# Nanobody mutations against the FKBP-type domain of trigger factor

The target is the FKBP-type PPIase domain of trigger factor from Finegoldia magna.

Target sequence: NDTVSINFKGFVDDKAFDGGEAEDYELVLGSHTFIPGFEEQIVGHNAGDEFDVNVKFPEDYHEDSLKGKDAKFECKINSIKEKVLP

Starting nanobody (the binder, numbered sequentially along its chain): QVQLQESGGGLVQAGGSLRLSCAGSGRFSDVPLIAWFRQAPGKEREFVSSIILLGGGTVYRDSVKGRFTIARDNAANAVYLQMNSLKPEDTAVYYCAAGGMFRPPDYWGQGTQVTVSS

Modelled complex:
């Protein structure tokens, strides 16, 4: 349940899609905020790591140009904040 | 369950501004993300902007970066979309939606019309 600060840029058919990019985006791991499969591929990376996340847009996605398409997100972890436990 | 209500749409001259509001009811505080979409006649519904309610992270469609701002108003249990420097191509029905990023929204509002005249 760590919070990661992440940069990401999404591509479909090797072309960046609009609205698929952010910098210094805070994501709480385990929140299930993002497309399925995304958070699982972040686990095990460290701050400073650059890597690809590969997912598939759901067939029932509302945007016809993206639904059912494979997507690659080029990602970088900027920092990781661990959950404080008692 | 969440109910969403948009407001603030209308007719405005090019170069003008409008502020849309998405008011939530029910379990609004449990929603991880609020997004705005828009649909012009004859076009597919397209993403405009989103905000993660817990962390405040925002994403914008390229064509609106620098002109539109999404923000949360916790006092009003609402999310705003401030639209500045409006252009005729911004004309559309704007929808508020609740859910997650890059996945189908769980809830949609009814939509509010924005018309930008030249």
């Amino acid at each position: 349940n760590d919070t990661v600060s992440i940069n990401f840029k999404g591509f479909v058919d090797d072309k960046a899609f609009d609205g698929g990019e952010a910098e210094d985006y805070e994501l709480v791991l385990g929140s299930h905020t993002f497309i399925p499969g995304f958070e699982e591929q972040i686990v095990g990376h460290n701050a400073g790591d650059e890597f690809d996340v590969n997912v598939k847009f759901p067939e029932d996605y509302h945007e016809d140009s993206l639904k059912g398409k494979d997507a690659k997100f080029e990602c970088k972890i900027n920092s990781i904040k661990e959950k404080v436990l008692p | 369950q969440v109910q969403l209500q948009e407001s603030g749409g209308g007719l405005v001259q090019a170069g003008g501004s409008l502020r849309l509001s998405c008011a939530g009811s029910g379990r609004f505080s449990d929603v991880p993300l609020i997004a705005w979409f828009r649909q012009a006649p004859g076009k597919e519904r397209e993403f405009v902007s989103s905000i993660i309610l817990l962390g405040g992270g925002t994403v914008y469609r390229d064509s609106v970066k620098g002109r539109f701002t999404i923000a949360r108003d916790n006092a009003a249990n609402a999310v705003y979309l401030q639209m500045n420097s409006l252009k005729p191509e911004d004309t559309a029905v704007y929808y508020c939606a609740a859910g997650g990023m890059f996945r189908p929204p769980d809830y949609w509002g009814q939509g509010t019309q924005v018309t930008v005249s030249s």

All structures and effects described here are computed predictions rather than measurements, and real binding may differ.

## CDR2 and the middle of CDR3

Trial 1 makes I52->L in CDR2, and predicted binding stays about the same. The binder's I52 rests against target Y25, and leucine keeps that contact while also reaching target T33. The two side chains are alike in size and hydrophobicity, which probably makes them interchangeable here. The starting design remains the current lead.

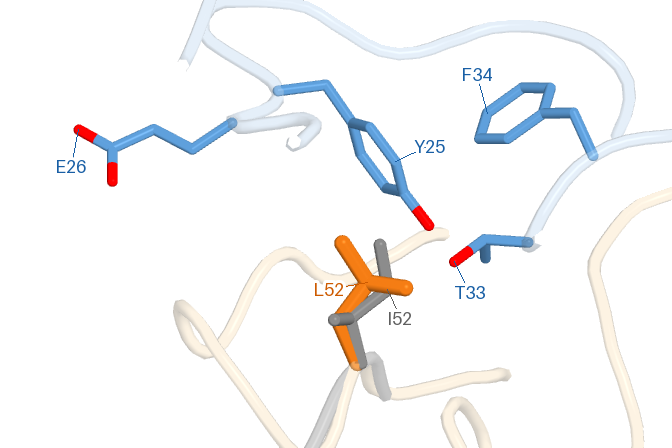
I52->L is shown beside target Y25 and T33, with the old side chain in gray, the new one in orange and target residues in blue. These views use one predicted model apiece and draw its polar contacts as dashes; the text goes by what most predictions agree on, which may be fewer bonds.

With F102->G in CDR3, trial 2 is predicted to bind far worse. The binder's F102 sits in a largely aromatic pocket formed by target F8, F17, G20, F34, I35, F57 and F73. Glycine has no side chain to put there, and the variant cannot be placed reliably on the target. The phenyl ring appears to anchor the complex, and it is retained.

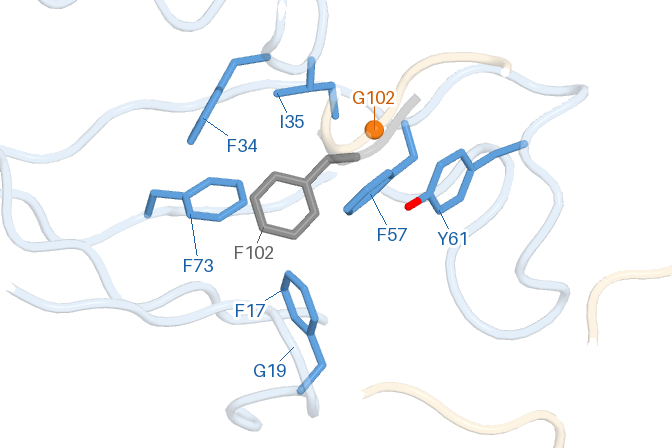
F102->G is shown with target F17, F34, I35, F57 and F73.

Trial 3 tests F102->N, which is also predicted to bind far worse and leaves the binder's placement uncertain. Asparagine is smaller than phenylalanine, and its polar amide is likely a poor match for walls made mostly of hydrocarbon. The current lead is unchanged.

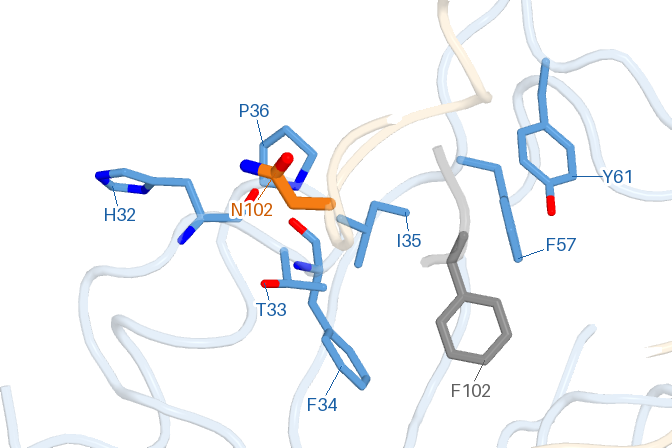
F102->N, laid onto the earlier design's pose, is shown with target F34, I35, F57 and Y61.

## The CDR2 loop and position 103

L53->R, the CDR2 mutation in trial 4, is predicted to bind better. Neither residue touches the target consistently, and the binder's V59 loses its contact with target G19, so the contacts do not explain the gain. A positive charge might suit this acidic target at longer range, but that is conjecture. The variant becomes the current lead.

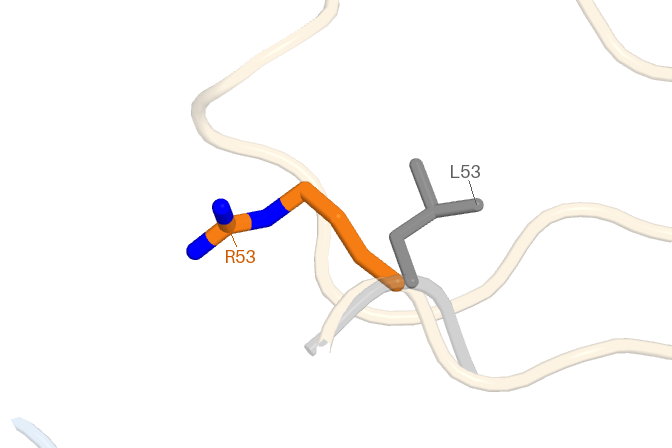
L53->R is shown with the old binder laid onto the new pose and no target residue close enough to be drawn.

In trial 5, R103->H in CDR3 gives a design predicted to bind worse. The arginine lies against target F34 and hydrogen-bonds to the backbone of target H32 and F34. Histidine bonds to the backbone of F34 and I35 instead, also touches P36, and the binder's pose shifts.

Binder F102 loses target F17, binder F47 loses target H62, and the salt bridge from binder K65 to target D18 breaks. Binder E44 also comes near the like-charged target D64. These changes may outweigh the new contacts of binder I52 with target T33 and binder V59 with target G19. R103 stays.

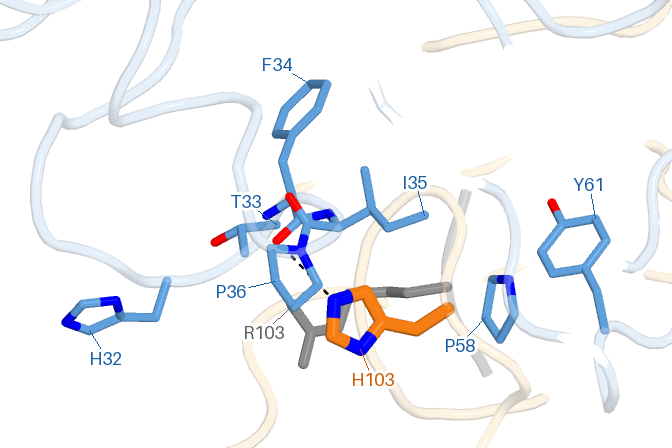
R103->H is shown with target H32, F34, I35 and P36.

Trial 6 introduces G55->V in CDR2 and is predicted to bind better. The glycine has no lasting contact with the target, whereas valine leans on target Y25. A small hydrophobic side chain suits an aromatic ring and plausibly accounts for the gain, although replacing glycine may also stiffen the loop. V55 joins R53 in the current lead.

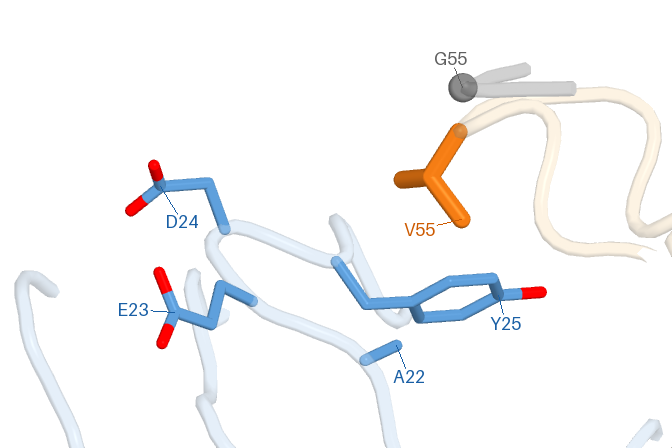
G55->V is shown with target A22, E23, D24 and Y25.

## CDR3 on either side of F102

Predicted binding is essentially unchanged by R103->K in trial 7. Lysine keeps the positive charge and the hydrogen bond to the backbone of target H32, but gives up the one to F34. That second bond seems dispensable. The current lead keeps its arginine.

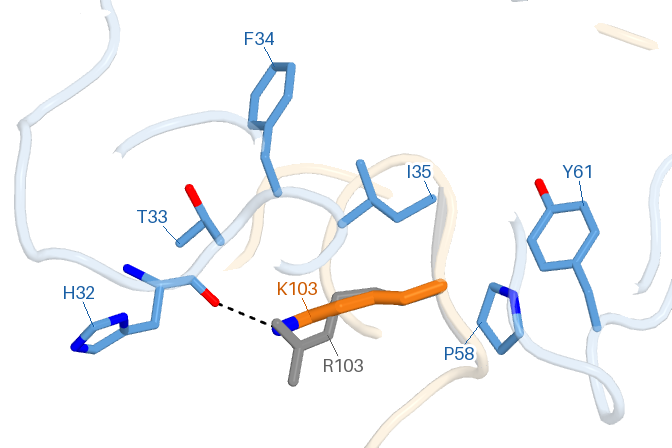
R103->K is shown with target H32, T33 and F34.

Trial 8 makes P104->A, and the variant is predicted to bind worse. The binder's proline nestles against target P58, D60 and Y61, which alanine only grazes. The loss probably reflects the missing ring, which both covers this patch and restricts the CDR3 backbone. P104 is kept.

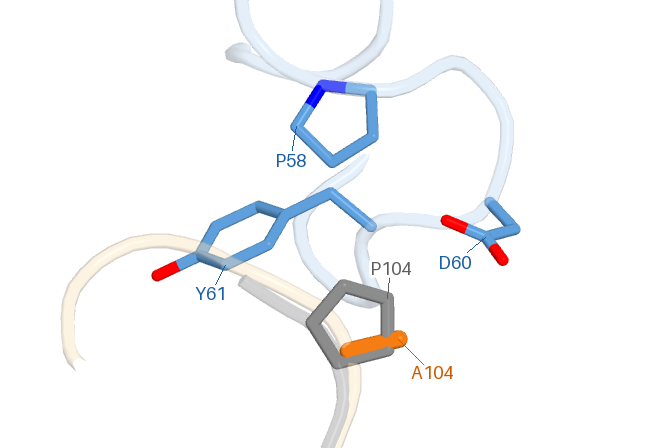
P104->A is shown with target P58, D60 and Y61.

For M101->Y in trial 9, predicted binding is about level with the current lead. The binder's M101 touches target F34, and its main chain hydrogen-bonds to the main chain of target T33 and I35. Tyrosine preserves all of this, reaches target F8 and Y25, and adds a hydrogen bond to the backbone of target G19.

Elsewhere, binder L54 gains target E26 and binder R103 settles against target H32, while binder V59 loses target D18. The site evidently has room for an aromatic ring, but the extra contacts bring no net benefit, and methionine stays.

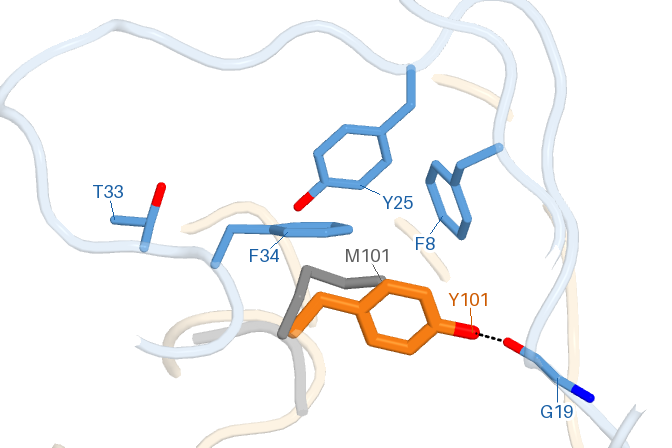
M101->Y is shown with target F8, G19, Y25 and F34.

## Binder residues near target Y25 and D18

Trial 10 carries L54->S in CDR2 and is predicted to bind better. The leucine lies against target Y25, while serine hardly reaches it, and the salt bridge between binder K65 and target D18 is lost. The contacts therefore offer no direct explanation. A small polar residue may simply sit more comfortably in this loop beside V55. The current lead now contains R53, S54 and V55.

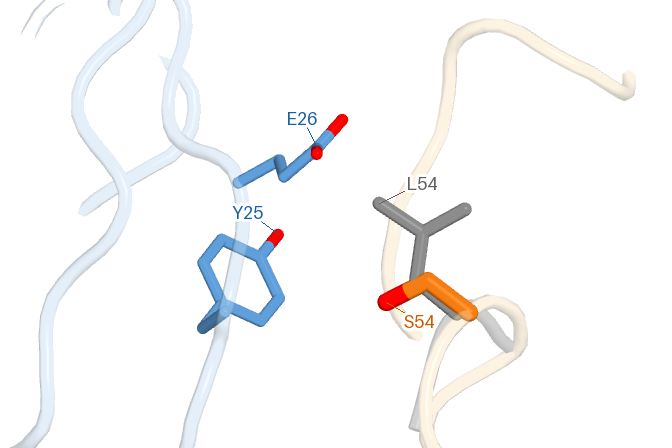
L54->S is shown with target Y25 and E26.

The M101->R variant of trial 11 is predicted to bind far worse. Arginine keeps the main-chain bonds to target T33 and I35, touches target Y25 and F34, and hydrogen-bonds to the backbone of target G19. Binder R103 gains target P36, and binder V59 loses target D18.

Tyrosine makes much the same contacts without penalty, so the likelier cause is the cost of placing a charge among the target's aromatic rings. The mutation is dropped.

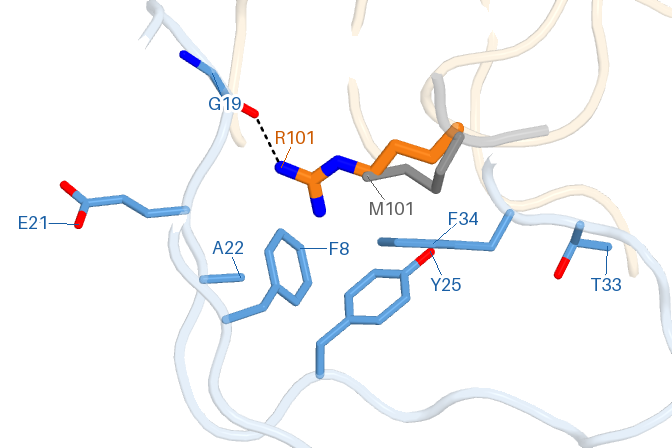
M101->R is shown with target F8, G19, Y25 and F34.

In trial 12, V59->G in CDR2 is predicted to bind worse. The valine rests on target D18, whereas glycine only brushes D18 and G19. Across the interface, binder P104 loses target P58 and D60.

New contacts form between binder F47 and target E63 and between binder P105 and target H62, along with a backbone hydrogen bond from binder Y60 to target D18, but they do not compensate. V59 may help seat the binder so that P104 meets its patch, and it is retained.

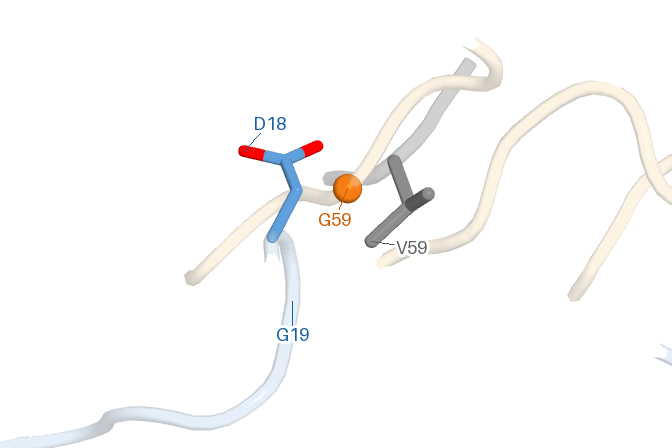
V59->G is shown with target D18 and G19.

## CDR3 and the target's H32 to P36 loop

Trial 13 tests R103->T, with no appreciable change in predicted binding. Threonine gives up the hydrogen bonds to the backbone of target H32 and F34 and touches target I35 instead, while binder K65 regains its salt bridge with target D18. Neither the charge nor the hydrogen bonds of R103 appear essential. The current lead stands.

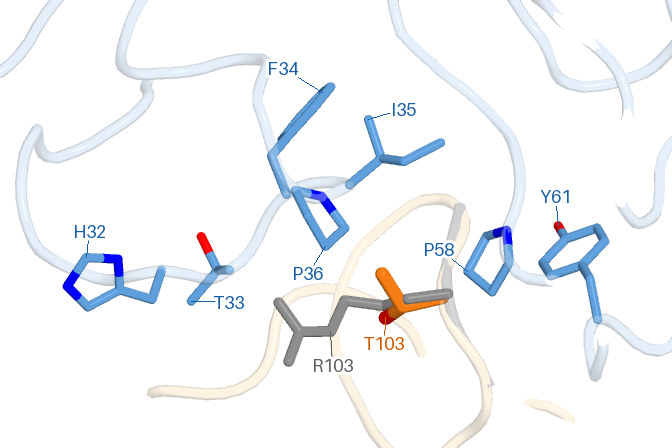
R103->T is shown with target H32, F34 and I35.

G100->S, in trial 14, is predicted to bind about as well as the current lead. Glycine makes only a glancing contact with target T33, while serine sits against it and hydrogen-bonds to the backbone of target H32. The salt bridge from binder K65 to target D18 appears here too, and binder R103 reaches target I35 and P36. The new polar bonds may merely replace bonds to water. Serine is not carried forward.

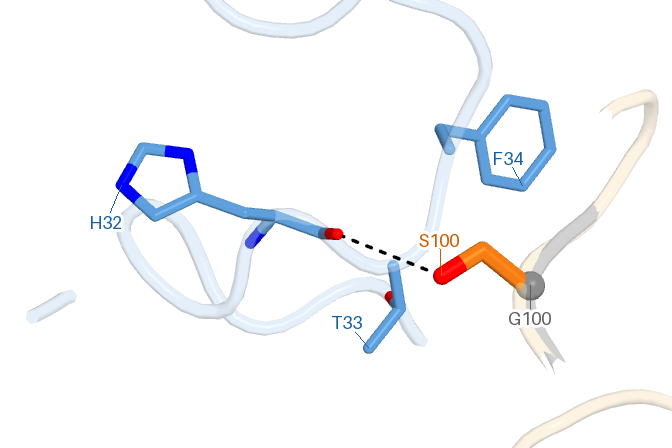
G100->S is shown with target H32, T33 and F34.

Trial 15 makes F102->P, and the design is predicted to bind far worse. No dependable binding arrangement emerges. Proline's ring folds back onto its own backbone, so it is unlikely to reach as deeply into the target's pocket as phenylalanine does, and it may also distort CDR3. F102 remains.

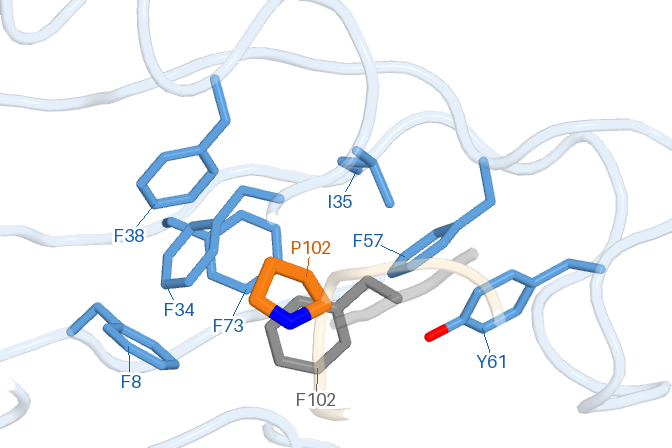
F102->P is shown with target F8, F34, I35, F57 and F73.

With R103->Y in trial 16, predicted binding holds roughly steady. Tyrosine keeps the hydrogen bond to the backbone of target H32, loses the one to F34, and spreads over target T33, F34, P36 and P58. Binder P32 and M101 both gain contact with target Y25. The broader footprint brings no advantage, suggesting that this position contributes little through surface coverage. The current lead is unchanged.

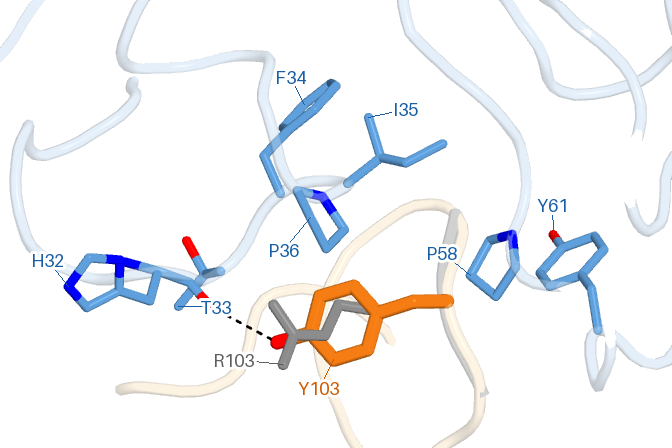
R103->Y is shown with target H32, T33, F34, P36 and P58.

The mutation in trial 17 is F102->I, which is predicted to bind far worse. Once again the binder has no well-defined position on the target. Isoleucine is hydrophobic, but shorter than phenylalanine and branched near the backbone. Together with glycine, asparagine and proline, it suggests that the pocket needs the size and flat shape of an aromatic ring. Phenylalanine is kept.

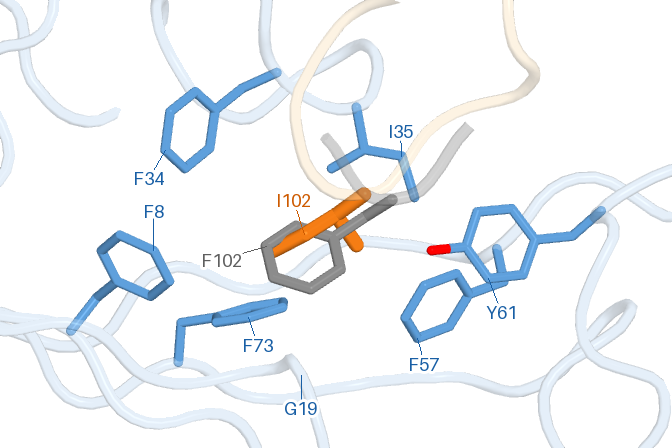
F102->I is shown with target F8, F34, I35, F57 and F73.

Trial 18 applies R103->H to the current lead, and the result is predicted to bind worse, as in trial 5. This time histidine loses the bonds to the backbone of target H32 and F34 and only skims target P36 and Y61. Threonine loses the same bonds at no cost, so they cannot be the whole explanation, and why histidine fares poorly is unclear. R103 stays.

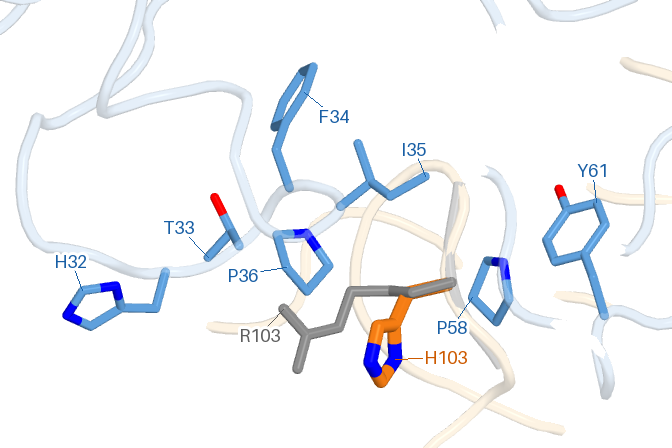
R103->H is shown with target H32, F34, P36 and Y61.

## The whole interface

The best design carries L53->R + L54->S + G55->V. It is predicted to bind far better than the starting nanobody, and its interface is modelled with confidence. All three mutations lie in CDR2, yet none is among the consistent contacts of the final model, not even V55, which touches target Y25 when introduced. Their benefit may be largely indirect.

Final sequence: QVQLQESGGGLVQAGGSLRLSCAGSGRFSDVPLIAWFRQAPGKEREFVSSIIRSVGGTVYRDSVKGRFTIARDNAANAVYLQMNSLKPEDTAVYYCAAGGMFRPPDYWGQGTQVTVSS

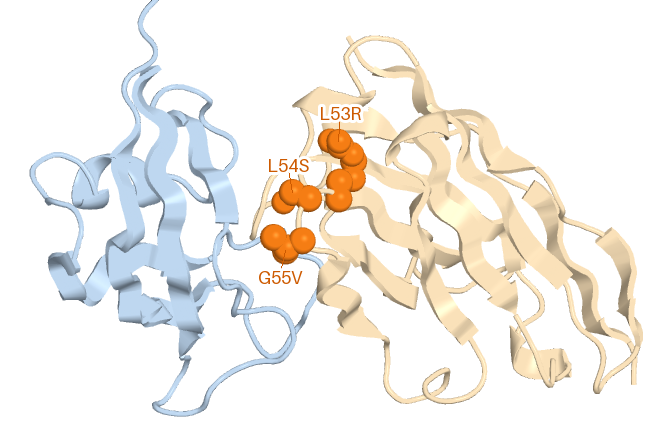
The final complex is shown with the target in pale blue, the binder in pale orange and the side chains that differ from the start as orange spheres.

The predictions favor a binder built around phenylalanine at 102, filling the pocket of target F8, F17, G20, F34, I35, F57 and F73. Smaller residues there are strongly disfavored, even hydrophobic ones, and other aromatics are untested. Beside it, they favor an uncharged, largely hydrophobic residue at 101, methionine or tyrosine, whose main chain pairs with target T33 and I35. Proline at 104 covers target P58, D60 and Y61, and valine at 59 supports the binder against target D18.

Around this core, the favored CDR2 has isoleucine or leucine at 52 against target Y25, followed by arginine, serine and valine. Binder P32 meets target T33, and the framework's F37 and F47 meet target H62, though these positions are not varied. Position 100 accepts glycine or serine, and 103 accepts arginine, lysine, threonine or tyrosine, with no predicted reward for extra contacts.

Besides shrinking F102, the changes the predictions disfavor are arginine at 101, histidine at 103, and trimming P104 to alanine or V59 to glycine.